# Substitutions in a nanobody directed at an ATP-cone protein

A helical methionine, flanked by leucines, a tyrosine and mostly basic side chains, lay at the centre of the site on the target, an ATP-cone domain-containing protein from Oceanirhabdus. All structures and binding effects described here were computed, not measured.

Target sequence: MKVLKRNGSVQDFSIDKVKTSIRNAAEDTHKPITDGDVEILSRGIERRLESLMREEITSNDIFENTLLVLMKYRFYNLAKEYREGAMDR

Starting nanobody: EVQLVESGGGLVQPGGSLRLSCAASGFTDDFVQAAWFRQAPGKEREGVSGIILLLGSTYYADSVKGRFTISSDNAKNTVYLQMNSLRPEDTAVYYCARSDEYHDGIPAESSYTYWGKGTLVTVSS

Predicted starting complex, target first:
Amino acid sequence: MKVLKRNGSVQDFSIDKVKTSIRNAAEDTHKPITDGDVEILSRGIERRLESLMREEITSNDIFENTLLVLMKYRFYNLAKEYREGAMDR
Amino acid sequence: EVQLVESGGGLVQPGGSLRLSCAASGFTDDFVQAAWFRQAPGKEREGVSGIILLLGSTYYADSVKGRFTISSDNAKNTVYLQMNSLRPEDTAVYYCARSDEYHDGIPAESSYTYWGKGTLVTVSS
Repeated sequence: MKVLKRNGSVQDFSIDKVKTSIRNAAEDTHKPITDGDVEILSRGIERRLESLMREEITSNDIFENTLLVLMKYRFYNLAKEYREGAMDR
Repeated sequence: EVQLVESGGGLVQPGGSLRLSCAASGFTDDFVQAAWFRQAPGKEREGVSGIILLLGSTYYADSVKGRFTISSDNAKNTVYLQMNSLRPEDTAVYYCARSDEYHDGIPAESSYTYWGKGTLVTVSS
């Protein structure tokens, strides 16, 4: 699976980058996140992205599906922090 | 305390347009979903449209698709319903609702905890 960047470049999808984004967002919450939680969330995100059935996905695809998984598992504060970090002006 | 106040209702001719607003006040930071419902005289309240506030994804009842648009302004804690091509069967009291929990799919009425008092929309010649 490849990620199409805004500048037209293509990179391999990395689940480790998704996990890092989740952990970074979690640092701005008052609740610690466990390695087990990160694994469950990242696998859910990966399954959703794979279900798109596309060779190339965008950063927006990753952003939207990450937020949906975070809300589905009731990590609402984490979802808010993730959204703020990902939606730099 | 959370308060939701609808505004923008009124009398309009068929084919006309109205824009409803729903301003939220109090402790509003935790809302994740909002919706509009309506209740015509003698009928049960029905869902019209909804929005996932953090993502912006929307849904519509079949009877209003293509005519109504839900939107939000997070800075003003306000949700809107733009109603175009109004018909007499759109006559109802319109209610806004909010939830601090995410519900997959089209949420049932019982999924919404906070409700406004409603604003009347009358579509008549």

Numbering is sequential along each chain, not by an antibody scheme. Initially, binder Ile52 and Leu54 in CDR2 and Tyr102 in CDR3 converged on target Met71. Below, substituted residues belong to the binder and their contact partners to the target.

## Glu101 to Asp and Tyr102 to Gln

In CDR3, Glu101 formed a salt bridge with Arg74, while Tyr102 lay against Leu68, Met71 and Lys72 and made a backbone hydrogen bond to Tyr76. The calculation disfavored replacing them with Asp and Gln. No reliable pose emerged; a shorter acid, the missing ring or both may have been responsible.

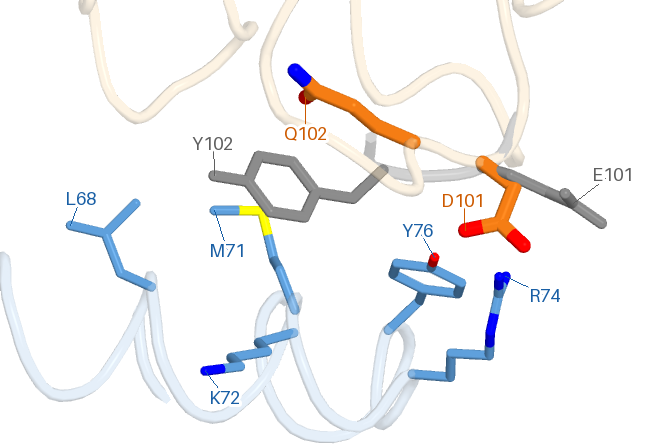
Glu101 to Asp and Tyr102 to Gln (old side chains gray, new orange) beside target Met71, Arg74 and Tyr76 (blue). Each close-up shows one of several predicted models, with close polar atoms joined by dashes; only those that persist from model to model count as bonds in the text.

## Leu55 to Lys and Tyr102 to Glu

Charged residues replaced Tyr102 and Leu55, a CDR2 residue touching Glu64, Leu67 and Leu68. This variant was disfavored relative to the starting design. Its placement was uncertain, plausibly because burying charges against leucines and methionine is costly.

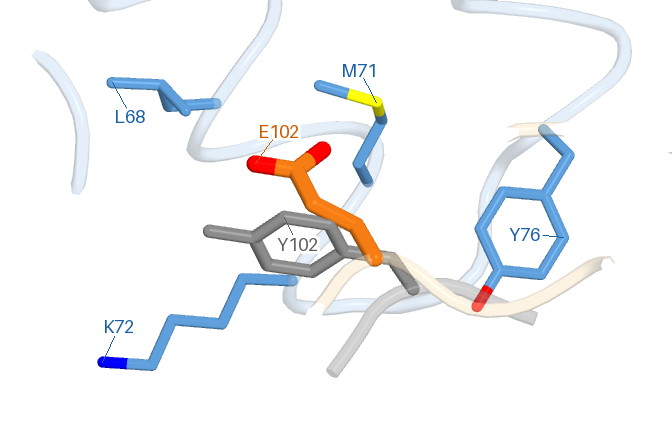
Tyr102 to Glu beside target Leu68, Met71, Lys72 and Tyr76.

## Leu54 to Phe and Tyr102 to Trp

Leu54 contacted Met71 and Lys80, with a backbone hydrogen bond to Arg83. Enlarging it to Phe, and Tyr102 to Trp, was disfavored. The complex could not be modelled confidently, suggesting that shape mattered around Met71 as well as hydrophobicity.

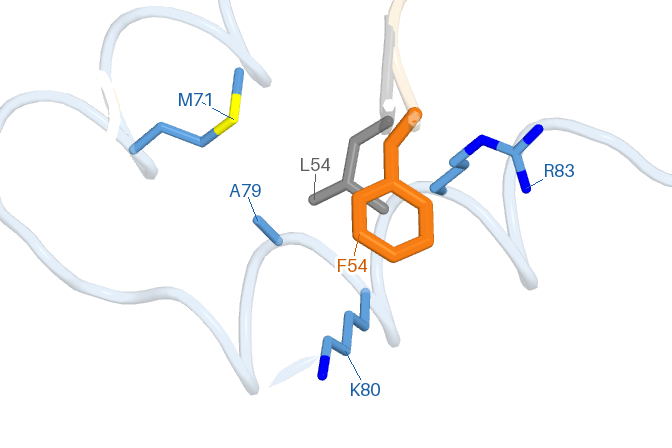
Leu54 to Phe near target Met71, Ala79, Lys80 and Arg83.

## Asp29 to Ser

Serine replaced Asp29 of CDR1, which had a backbone hydrogen bond to Lys80. The calculation favored this variant, making it the running best. Ser29 had no stable partner, so the contacts did not explain the gain.

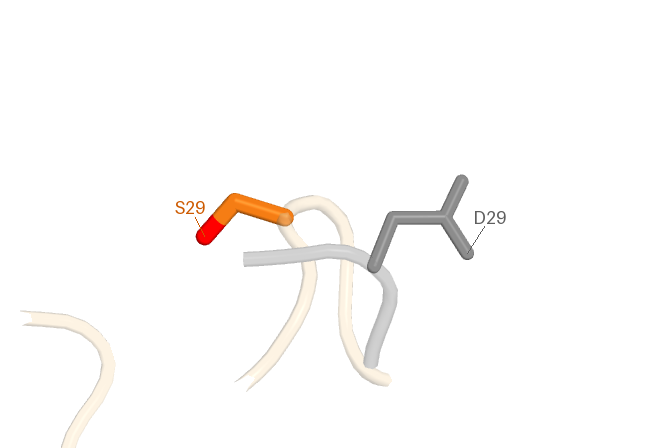
Asp29 to Ser, with no target residue near enough to draw.

## Leu54 to Asp and Glu101 to Asp

Aspartate replaced both Leu54, now resting against Met71, Lys80 and Arg83, and Glu101, the partner of Arg74. The pair was strongly disfavored and yielded no dependable pose. Despite the basic neighbors, a carboxylate probably suited the methionine surface poorly, although shortening residue 101 may have contributed.

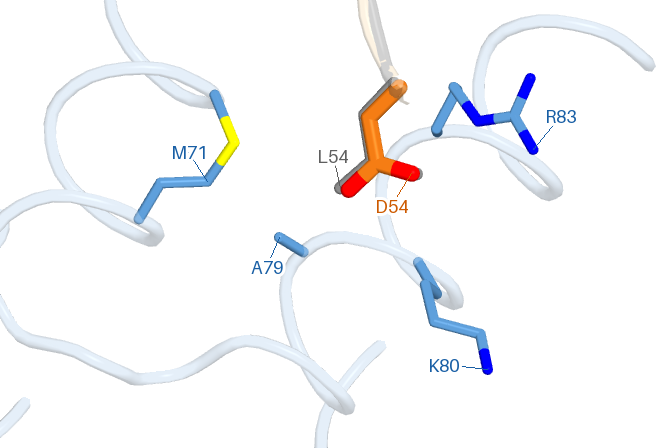
Leu54 to Asp near target Met71, Ala79, Lys80 and Arg83.

## Val32 to Lys and Ser57 to Lys

Lysines replaced Val32 in CDR1, which touched Tyr76, and Ser57 in CDR2, which lacked a steady partner. Favored by the calculation, both were carried forward. Lys32 still lay against Tyr76, and Lys57 formed a salt bridge with Glu64. That charge pair was a likely source of the gain, but neither substitution was tested alone.

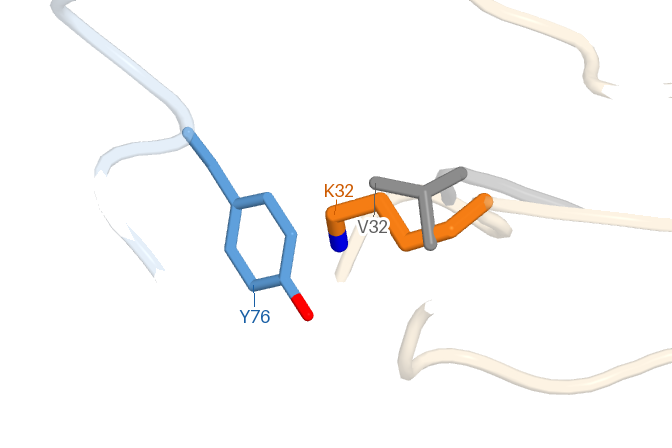
Val32 to Lys beside target Tyr76.

## Gly105 to Asp and Pro107 to Leu

Neither Gly105 nor Pro107 in CDR3 touched the target consistently. The variant bearing Asp and Leu there was favored and became the running best. The new residues also lacked steady contacts, so any benefit was presumably indirect, perhaps through loop conformation.

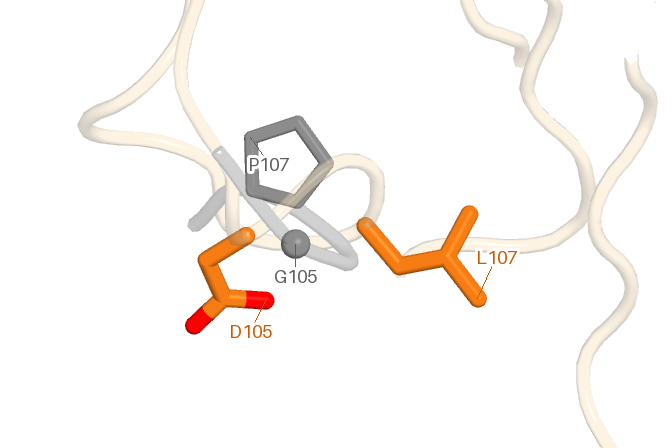
Gly105 to Asp and Pro107 to Leu, with no target residue near enough to draw.

## Tyr102 to Trp and His103 to Tyr

Tryptophan replaced Tyr102, which covered Leu68, Met71 and Lys72 and now made backbone hydrogen bonds to Arg74 and Tyr76; tyrosine replaced His103, which grazed Arg74. The calculation strongly disfavored the pair. Both positions kept their contacts and binder Glu101 gained interactions with Tyr76, but binder Asp104 lost a salt bridge to Lys72. The larger rings may have shifted the loop.

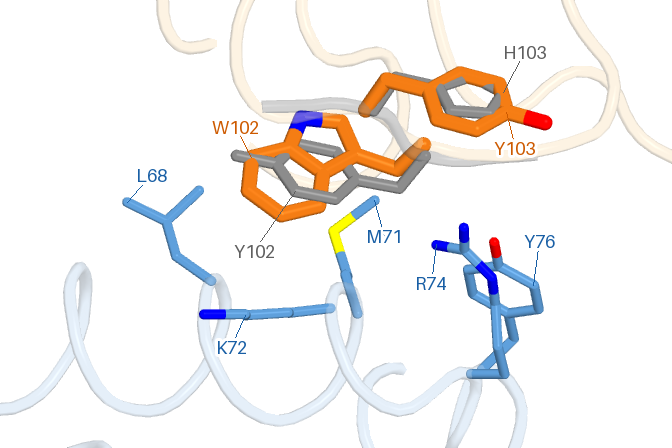
Tyr102 to Trp and His103 to Tyr beside target Met71, Lys72 and Arg74.

## Leu55 to Ile and Lys57 to Arg

Leu55 lay against Glu64 and Leu68, and Lys57 paired with Glu64. Their exchange for Ile and Arg was disfavored. Arg57 kept the bridge, whereas Ile55 moved to Leu67, Met71 and Arg83, suggesting a rearranged, less suitable CDR2 fit.

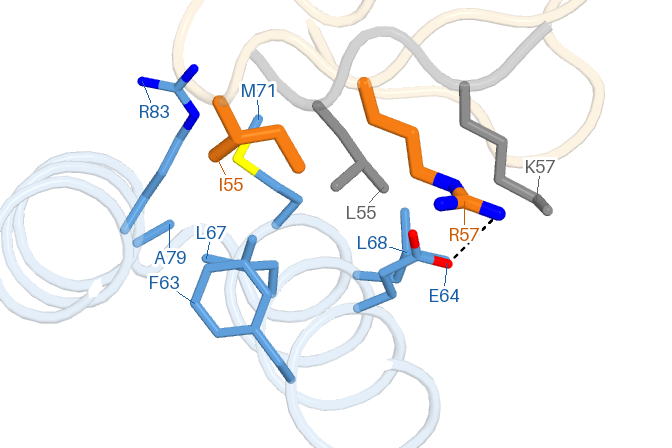
Leu55 to Ile and Lys57 to Arg near target Glu64, Leu67, Met71 and Arg83.

## Lys57 to Arg

Here arginine alone replaced Lys57, the partner of Glu64. The calculation disfavored it. Arg57 lost the bridge and approached target Arg48, where repulsion was plausible. Since the preceding variant kept the bridge yet also fell behind, lysine may simply have fitted better.

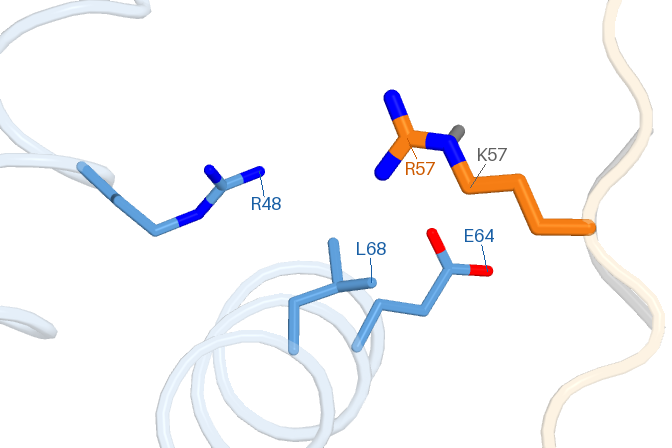
Lys57 to Arg near target Arg48, Glu64 and Leu68.

## Leu55 to Asp and Tyr102 to His

Leu55 and Tyr102, which both touched Leu68, became Asp and His. The variant was strongly disfavored, and its position on the target remained unresolved. More polar side chains probably covered this nonpolar patch poorly.

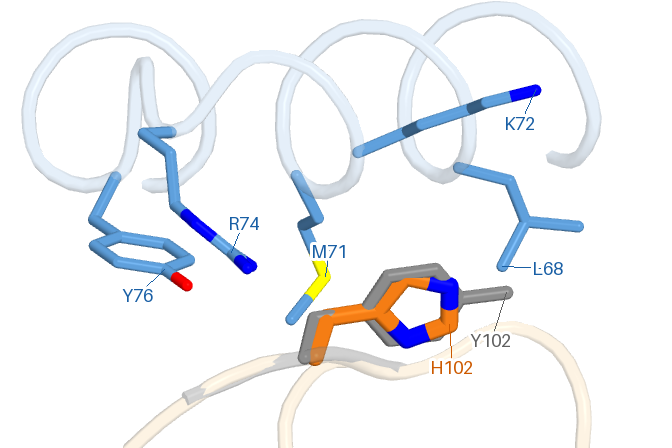
Tyr102 to His beside target Leu68, Met71 and Lys72.

## Leu54 to Met and Asp104 to Asn

Methionine replaced Leu54, now nestled among Met71, Ala79, Lys80 and Arg83, and asparagine replaced Asp104, the CDR3 partner of Lys72. The calculation strongly disfavored these chemically modest changes and gave no trustworthy pose. Losing leucine's branched shape or the negative charge could each have mattered.

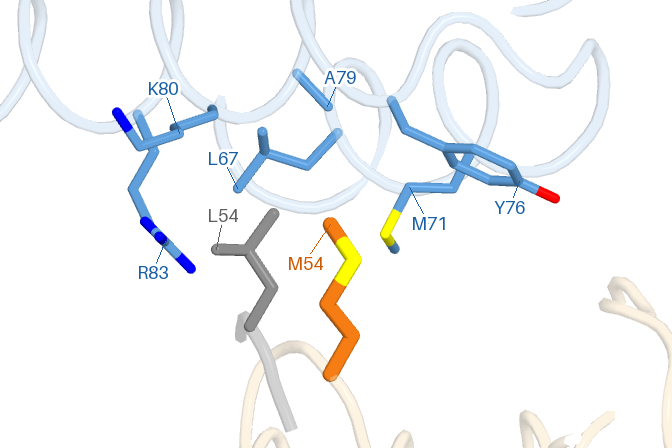
Leu54 to Met near target Met71, Ala79, Lys80 and Arg83.

## Leu54 to Gln and Asp104 to Arg

The same positions, facing Met71 and Lys72 respectively, received Gln and Arg. This combination was strongly disfavored. No convincing complex was found; a polar amide against methionine and a positive charge facing lysine were both plausible liabilities.

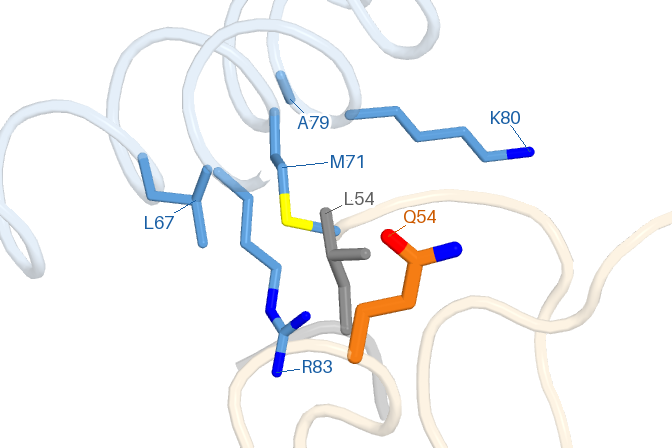
Leu54 to Gln near target Leu67, Met71, Ala79 and Arg83.

## Leu54 to Ser and Tyr102 to Asn

Small polar residues replaced Leu54 and Tyr102, both in contact with Met71. Strongly disfavored by the calculation, the variant could not be placed reliably. It had probably surrendered much of the nonpolar surface enclosing the methionine.

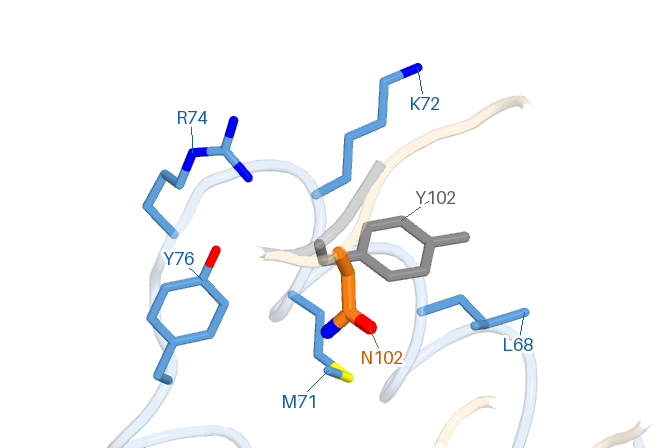
Tyr102 to Asn beside target Leu68, Met71, Lys72 and Tyr76.

## Ile52 to Val and Gly56 to Ser

In CDR2, valine replaced Ile52, which touched Met71, and serine replaced Gly56, which had no regular partner. The pair was favored and joined the running best. Val52 met both Leu68 and Met71, Ser56 remained unengaged, and binder Lys57 took over the Leu68 contact from Leu55. The smaller valine may have let the loop settle better, though its effect was not isolated.

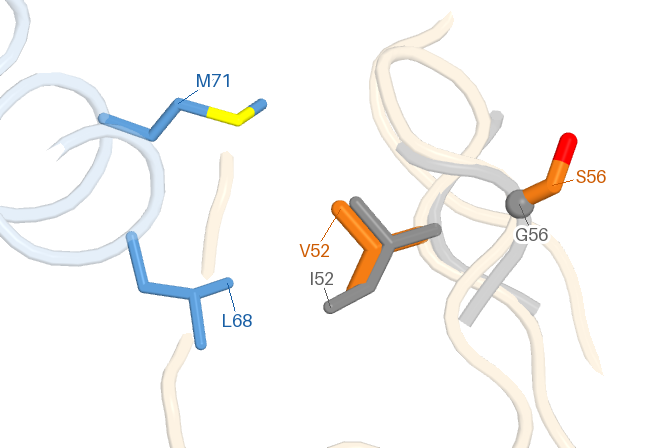
Ile52 to Val and Gly56 to Ser near target Leu68 and Met71.

## Glu101 to Ser and Tyr102 to His

Serine replaced Glu101, still bridged to Arg74, and histidine replaced Tyr102, still spanning Leu68, Met71 and Lys72. The calculation disfavored the variant. Ser101 only brushed Arg74 and Tyr76, while His102 made backbone hydrogen bonds but lay against Met71 alone. The lost bridge and reduced coverage probably accounted for the decline.

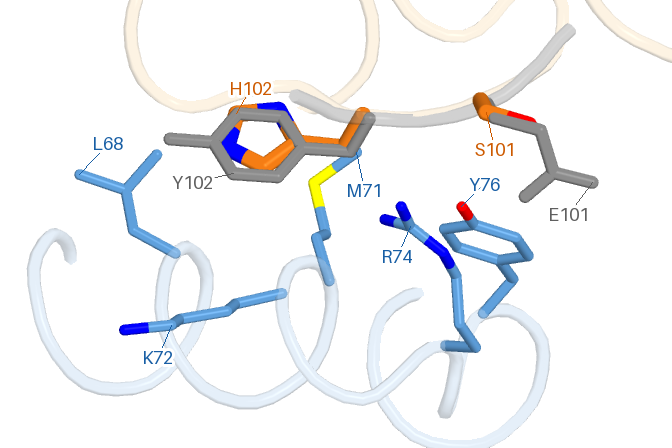
Glu101 to Ser and Tyr102 to His beside target Met71, Arg74 and Tyr76.

## The resulting design and the preferences of the site

The best design combined Asp29 to Ser, Val32 to Lys, Ile52 to Val, Gly56 to Ser, Ser57 to Lys, Gly105 to Asp and Pro107 to Leu. It was strongly favored over the start, although its interface was predicted with only moderate confidence.

Final nanobody: EVQLVESGGGLVQPGGSLRLSCAASGFTSDFKQAAWFRQAPGKEREGVSGIVLLLSKTYYADSVKGRFTISSDNAKNTVYLQMNSLRPEDTAVYYCARSDEYHDDILAESSYTYWGKGTLVTVSS

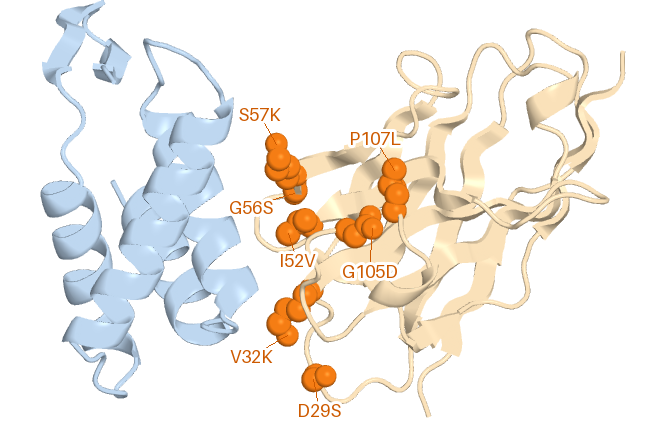
The final complex, with the target pale blue, the binder pale orange and substituted side chains as orange spheres.

The predictions favored a nonpolar core over target Leu67, Leu68 and Met71, supplied by binder Val52, Leu54, Leu55 and Tyr102, with Lys32 lying against target Met71 and Tyr76. Around it they favored complementary charges: binder Lys57 with Glu64, Glu101 with Arg74, Asp104 with Lys72 and the untested Asp30 with Lys80.

They disfavored arginine at binder position 57 and every variant that altered Leu54, Leu55, Glu101, Tyr102 or Asp104, although those changes always came in pairs, leaving individual costs uncertain. On this evidence, the things to avoid were polar or bulkier replacements in the core and shortened, neutralized or reversed acids at its rim.